The starting design is a 66-residue minibinder that lays four β-strands and a loop against a bacterial DUF1840 domain-containing protein. All structures and binding outcomes described here are computed, not measured.

Target sequence: MLVTFSCDVYPNTTYFGDIAQTLLKMMGKRGNVPGAILAKDVPIALEQLQSALEKQKTQSSVNSDDETDAGQKHWKEKPVPLAHRALPLIELLTAAAKANCNVMWDRN

Starting design: QFFVDIDKSSDGYIVSIEDKNGNYAIYYFDKNKGEFTFLKKSPKFSESMSDKEADEFLQLIRIYLQ

Folding the sequences together gives this model.
Amino acid sequence: MLVTFSCDVYPNTTYFGDIAQTLLKMMGKRGNVPGAILAKDVPIALEQLQSALEKQKTQSSVNSDDETDAGQKHWKEKPVPLAHRALPLIELLTAAAKANCNVMWDRN
Amino acid sequence: QFFVDIDKSSDGYIVSIEDKNGNYAIYYFDKNKGEFTFLKKSPKFSESMSDKEADEFLQLIRIYLQ
């Protein structure tokens, strides 16, 4: 399932449904699809998302801090951090907050 | 058959109505004013529920939310 976030002032951003629901819960929502956040609530949702991502980043990144610091040229594929994957949604919420417009999400 | 989801928001509720095919309409109910504001609907929702039918359904939901 794909979930698309939209507002009137920024390009749409799409996530896989499990990631979208995780981000929605970090924004203080139940994770139901479809849904909306009113313009006046967007700044609060953005702050909650950023706070939750920062807390998760601190807890997760401490576990493997020595894997590439030995100067080795070893490239290995690793998961993209959730905070990085959330950047498009953060940009959308930031634009919506500035423009005082609603944010909505639905299934593709 | 329609599904209704009610999510808390500010001074009211976000209300979504969804048909069996995933078509939907989303509204905001302002608890202070007792009024619905239309937010969005999927392109084919009106094929399942006309505007008049939606208006009647929202009146029932309004009674429940007040």

On the binder's first strand, D5 and D7 form salt bridges with a basic target loop carrying K29 and R30. In the binder loop that follows, S9 and S10 hydrogen-bond to target D41, and D11 pairs with target K40. Binder I14, Y24, I26, Y28 and L39 cover a largely nonpolar surface made of target P34, G35, A36, L38 and M104. Two further salt bridges join binder E18 to target R107 and binder K40 to target D106. Each trial makes one change to the working design, meaning the best design so far, and is compared with it.

Trial 1 makes Y24K on the third strand, and predicted affinity moves sharply downward. The tyrosine rests against target P34 and D106 and hydrogen-bonds to the latter, whereas the lysine variant cannot be placed reliably. Lysine could in principle pair with the aspartate, but its flexible chain probably cannot replace the ring's broad surface. Y24 stays.

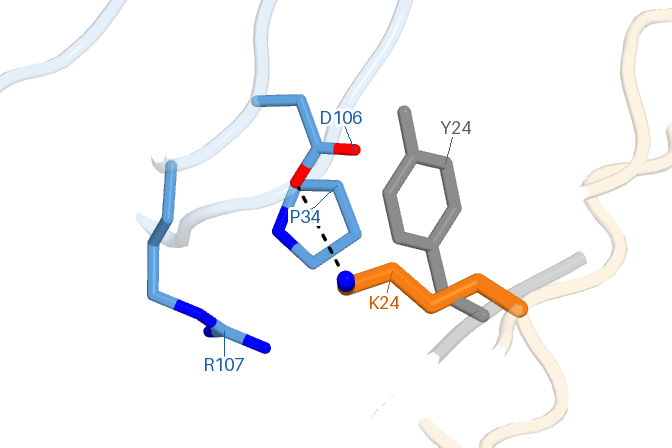
Y24K beside target P34, D106 and R107, with the old side chain in gray, the new one in orange and target residues in blue. Each close-up shows one of several predicted models, with close polar atoms joined by dashes; the description keeps to bonds found in a majority of the models.

Trial 2 introduces I26Y on the same strand. Judged against the working design, this variant's predicted hold on the target is far looser. Isoleucine lies against target P34 and G35, and with tyrosine no dependable binding arrangement emerges. Because glycine has no side chain, the binder meets the target backbone here, which may leave too little room for a ring.

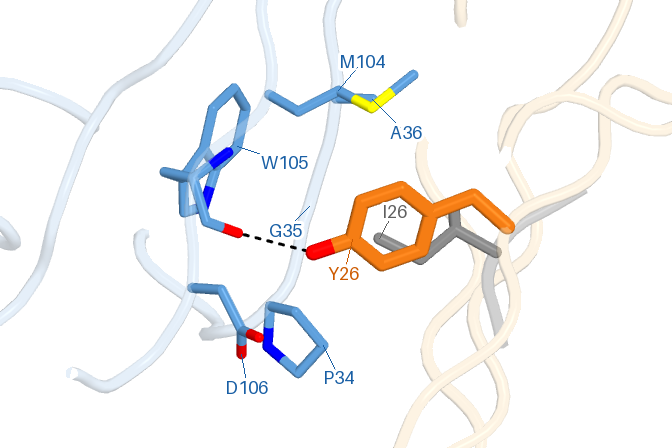
I26Y with target P34, G35, A36 and M104 through D106.

In trial 3, the model suggests that Y24F leaves affinity about where it was. Phenylalanine keeps the contacts with target P34 and D106 but loses the hydrogen bond, and binder L39 loses touch with target M104. Taken with Y24K, this implies that the ring matters more than its hydroxyl. The working design keeps tyrosine.

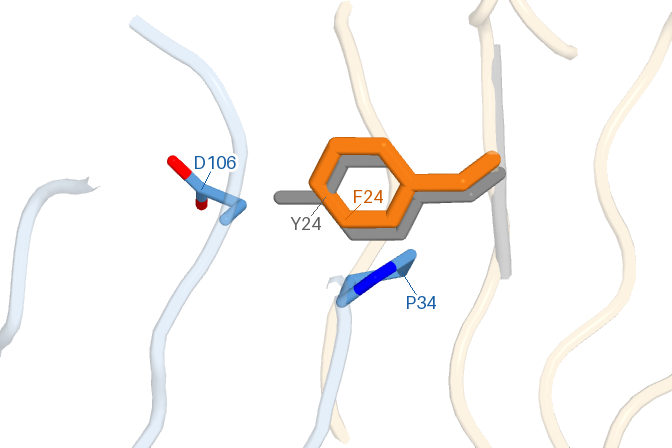
Y24F with target P34 and D106.

Trial 4 tests D7A on the first strand, and its predicted effect on binding is strongly detrimental. The aspartate forms salt bridges with both target K29 and R30. Alanine can form neither, and the variant's position on the target becomes uncertain, suggesting that this charge pairing helps anchor the strand.

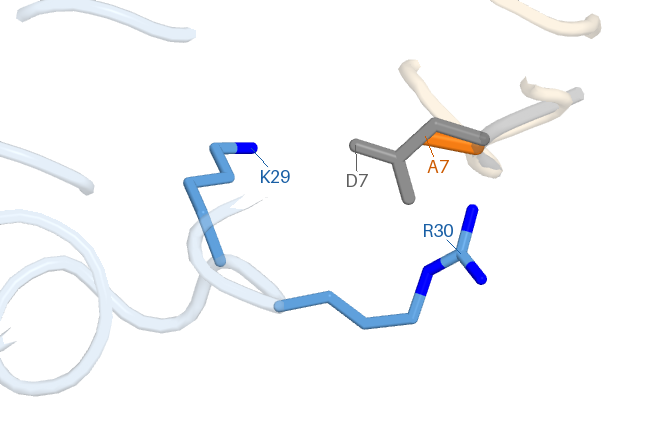
D7A with target K29 and R30.

Once D7W is introduced in trial 5, the modelled interaction weakens greatly, with no well-defined complex. Tryptophan offers ample surface but no negative charge for target K29 and R30. Since a small and a large replacement fare alike, the missing carboxylate is the likeliest shared cause. D7 is retained.

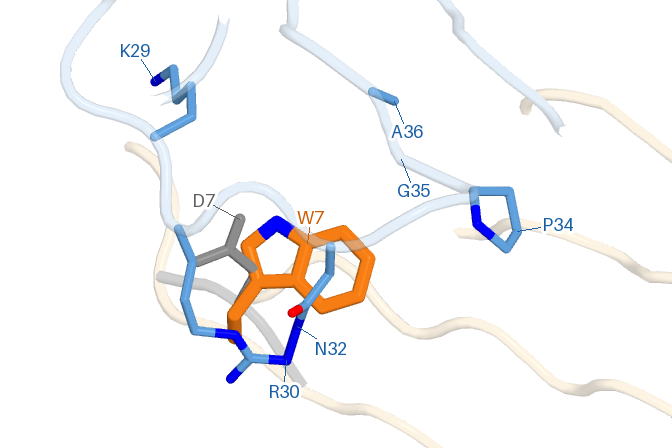
D7W with target K29, R30, N32 and P34 through A36.

For trial 6, the model estimates that the loop change S10N diminishes binding. Serine hydrogen-bonds to D41 on a target helix, while the asparagine variant has no trustworthy placement. Asparagine can also donate hydrogen bonds, but its longer side chain may not suit the spacing. The starting design remains the working design.

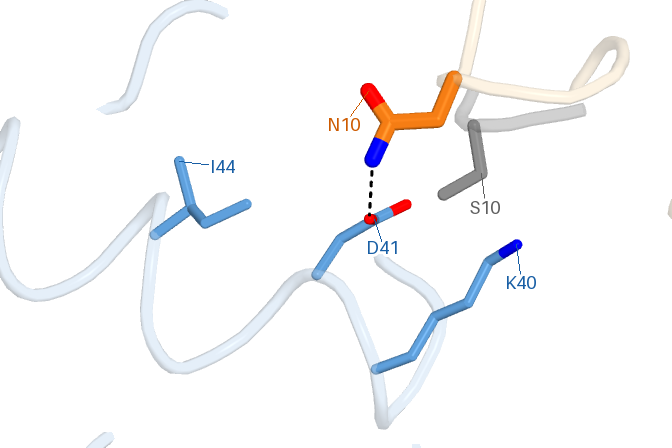
S10N with target K40, D41 and I44.

Trial 7 makes K40R on the binder's fourth strand, and predicted affinity moves upward. Lysine contacts target M104 and forms a salt bridge with target D106. Arginine keeps the methionine contact and hydrogen-bonds to target S6, although the salt bridge is absent from this model. The longer reach and multiple donors of the guanidinium group plausibly account for the gain. R40 is carried forward.

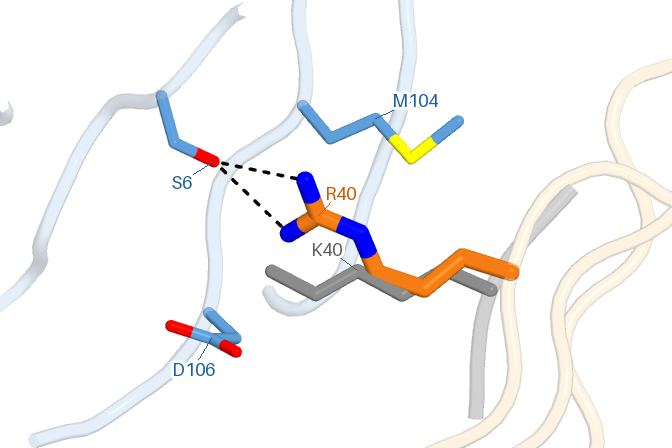
Binder K40R with target S6, M104 and D106.

Trial 8 introduces S9A in the binder loop. Relative to the working design, the variant's computed hold is firmer. Serine's hydrogen bond to target D41 disappears, and alanine only grazes target L38 and D41, so the contacts alone do not explain the gain. One possibility is that a methyl group sits more easily beside the leucine than a hydroxyl that must shed water. A9 joins R40 in the working design.

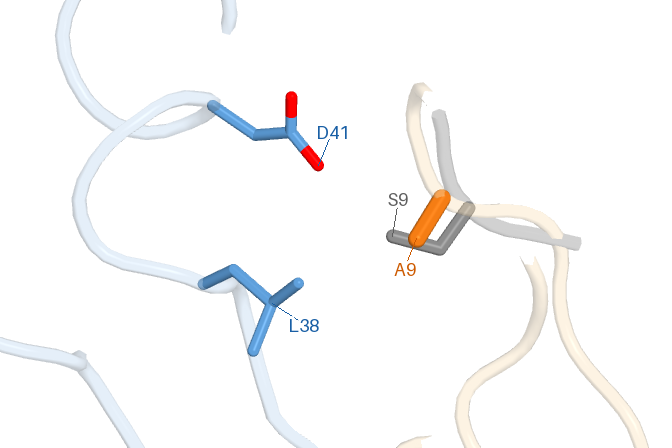
S9A with target L38 and D41.

In trial 9, the model suggests that A9K leaves affinity far lower than before. Alanine's light contact with target L38 and D41 gives way to a complex that cannot be modelled with confidence. Although the aspartate offers an opposite charge, lysine may be too long for the site, and it could also be repelled by target K29.

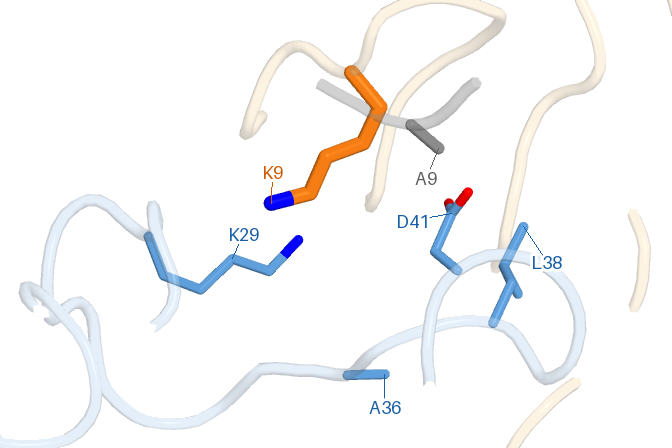
A9K with target K29, A36, L38 and D41.

Trial 10 tests I6F on the first strand, and its predicted effect is neutral. Both residues hydrogen-bond to target R30 through the backbone, an interaction that needs no particular side chain. The salt bridge from binder D7 to target R30 is lost without an evident net cost. I6 stays.

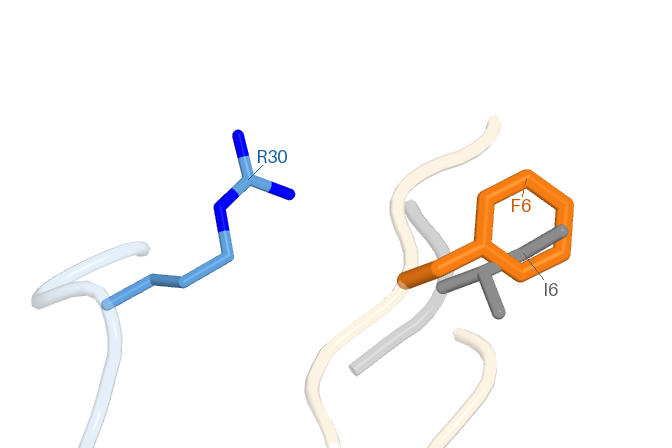
I6F with target R30.

Once D7Q is introduced in trial 11, the predicted interaction weakens. Glutamine merely brushes target K29 and R30, where aspartate forms salt bridges, and the backbone hydrogen bond from binder K8 to target K29 is also lost. Alongside the alanine and tryptophan variants, this suggests that polarity alone cannot stand in for the negative charge.

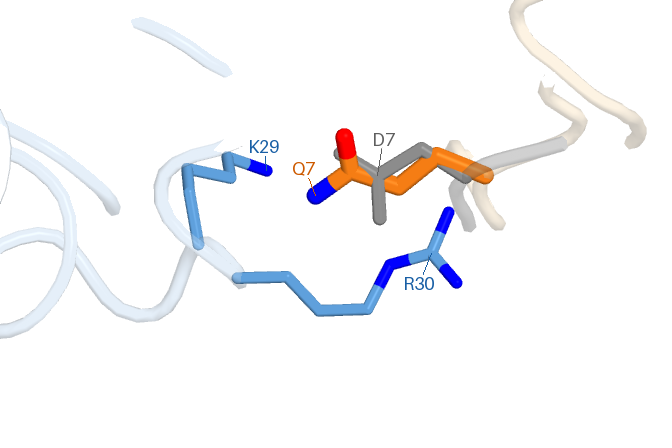
D7Q with target K29 and R30.

For trial 12, the model estimates that A9N greatly diminishes binding. Asparagine engages the target more than alanine does, hydrogen-bonding to target K29 and pressing against target D41. However, binder K8 loses its backbone hydrogen bond to K29. The larger side chain may gain its own contacts at the expense of how the neighboring strand sits.

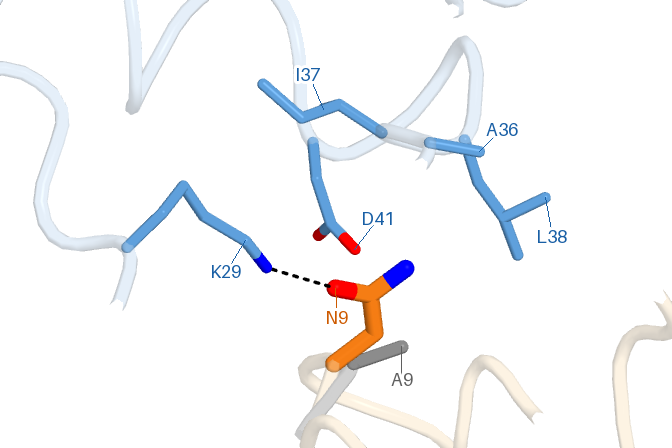
A9N with target K29, A36, I37, L38 and D41.

Trial 13 makes Y28Q on the third strand, and predicted affinity does not move appreciably. Glutamine lies against target L38, as tyrosine does, so an aromatic ring appears dispensable for this contact. With nothing gained, the working design keeps Y28.

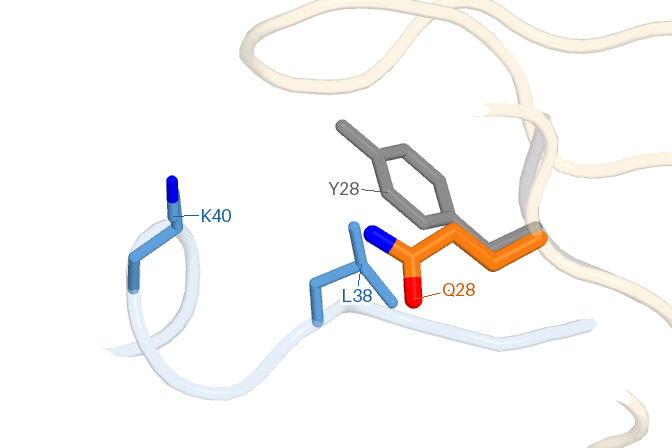
Y28Q with target L38 and K40.

Trial 14 introduces D5N on the first strand. Against the working design, the modelled hold is neither firmer nor looser. Asparagine still touches target N32 but gives up the hydrogen bond to it and the salt bridge to target R30. Meanwhile binder D7 gains a hydrogen bond to N32 and loses its bridge to target K29. Charge seems less important at binder position 5 than at position 7. The change is not kept.

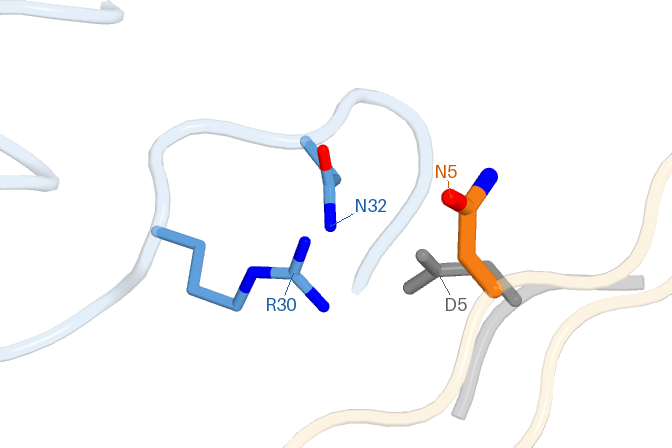
D5N with target R30 and N32.

In trial 15, the model suggests that I14R, on the second strand, leaves affinity much lower than before. Isoleucine covers target A36 and L38, whereas the arginine variant finds no convincing seat on the target. A long, charged side chain is probably costly to bury against this nonpolar patch. I14 is retained.

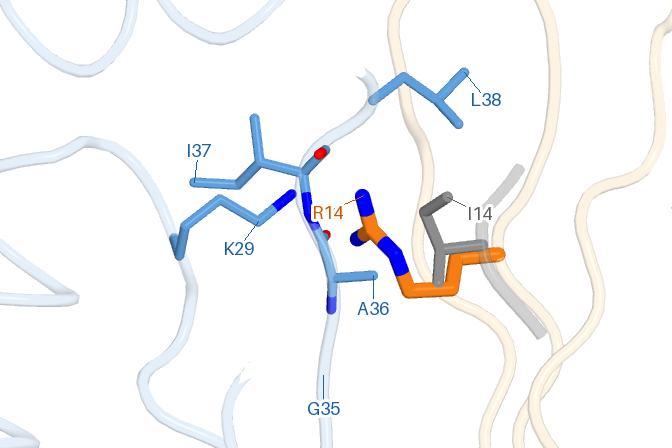
I14R, laid onto the earlier design's pose, with target K29 and G35 through L38.

Trial 16 tests Y28M, and its computed effect on binding is detrimental. Methionine preserves the contact with target L38, and binder I26 gains one with target M104. These contacts do not explain why methionine loses ground where glutamine does not. Tyrosine again stays.

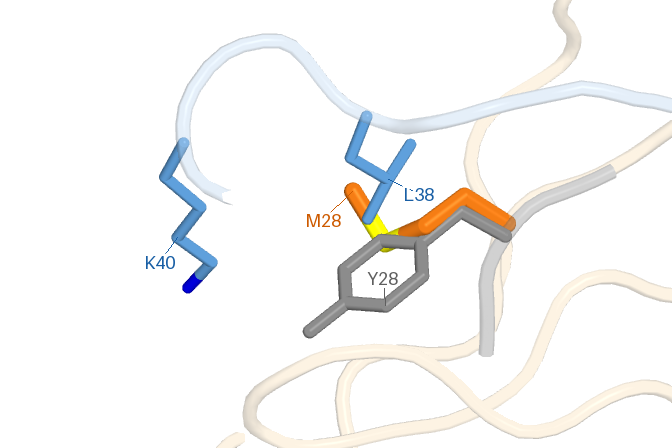
Y28M with target L38 and K40.

Once K8R is introduced on the first strand in trial 17, the predicted interaction persists essentially unaltered. Either residue hydrogen-bonds to target K29 through the backbone, so exchanging one basic side chain for another probably alters little that the target encounters. The working design keeps K8.

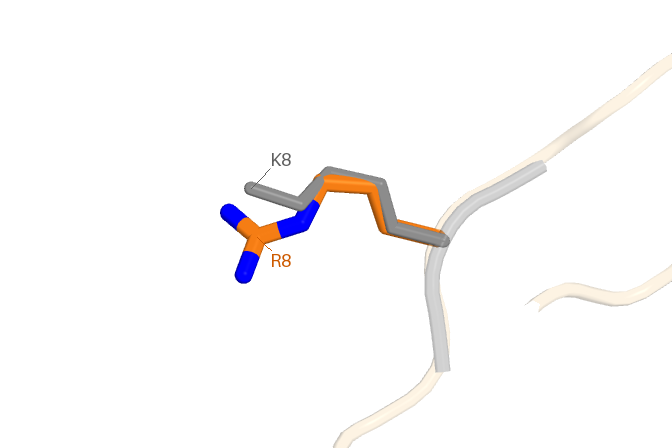
K8R, with no target residue close enough to be drawn.

For trial 18, the model estimates that A9E sharply diminishes binding. In place of alanine's slight contacts, glutamate forms a salt bridge with target K29 and a hydrogen bond to the backbone of target L38, while binder I26 picks up target M104. Yet the new carboxylate lies close to the like charge of target D41, and binder K8 loses its backbone bond to K29. With basic, neutral and acidic replacements all faring badly, size is the simplest common explanation.

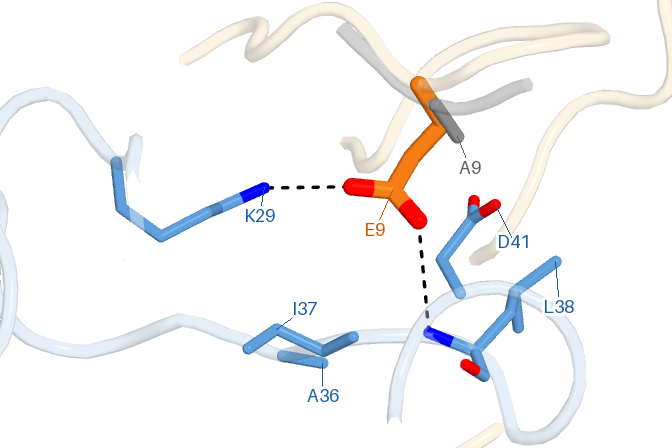
A9E with target K29, A36, I37, L38 and D41.

Trial 19 makes S16V on the second strand, and predicted affinity moves upward. Serine scarcely reaches target P34, whereas valine settles against the proline ring. Valine is nonpolar and well suited to β-strands, so it likely extends the hydrophobic face and may also steady the sheet. V16 is carried forward.

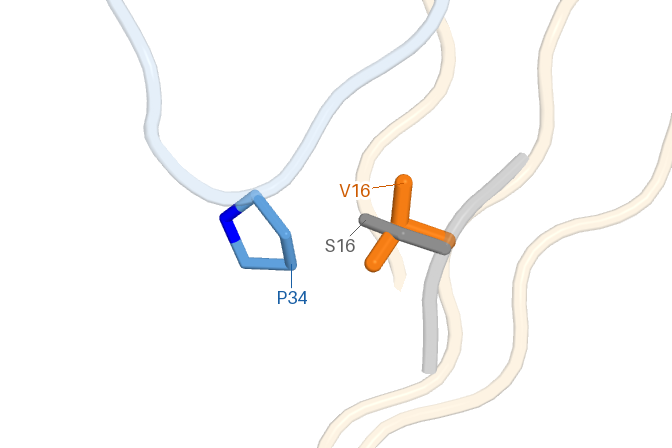
S16V with target P34.

The best design overall combines S9A, S16V and K40R, and its predicted binding is far better than that of the starting design. Its interface is modelled with confidence. In this complex, binder A9 rests against target L38, and binder R40 forms the salt bridge with target D106 alongside its contacts with target S6 and M104.

Final design: QFFVDIDKASDGYIVVIEDKNGNYAIYYFDKNKGEFTFLRKSPKFSESMSDKEADEFLQLIRIYLQ

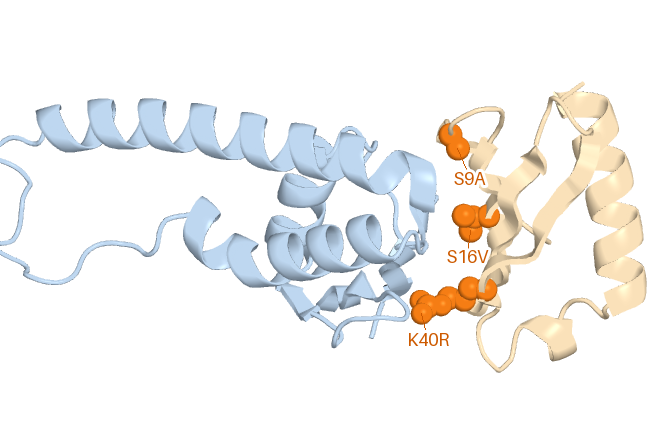
The whole final complex, with the target in pale blue, the binder in pale orange and the side chains that differ from the start as orange spheres.

For this target, the predictions favor a closely fitted nonpolar face over the stretch from target P34 to L38. On the binder, that means branched aliphatic side chains at positions 14, 16 and 26 and an aromatic ring at 24, with or without a hydroxyl. Around this face they favor aspartate at 7 for target K29 and R30, alanine at 9 beside target L38, serine at 10 for target D41, and arginine at 40 for target S6, M104 and D106. Binder positions 6 and 8, which bond through the backbone, tolerate the replacements tried, and positions 5 and 28 each accept an amide.

The predictions disfavor removing the charge at binder position 7, placing a long basic side chain at 14 or 24, and using tyrosine at 26, asparagine at 10 or methionine at 28. They also favor keeping position 9 small, since every larger side chain tried there lowers predicted binding, even when it adds hydrogen bonds or a salt bridge of its own.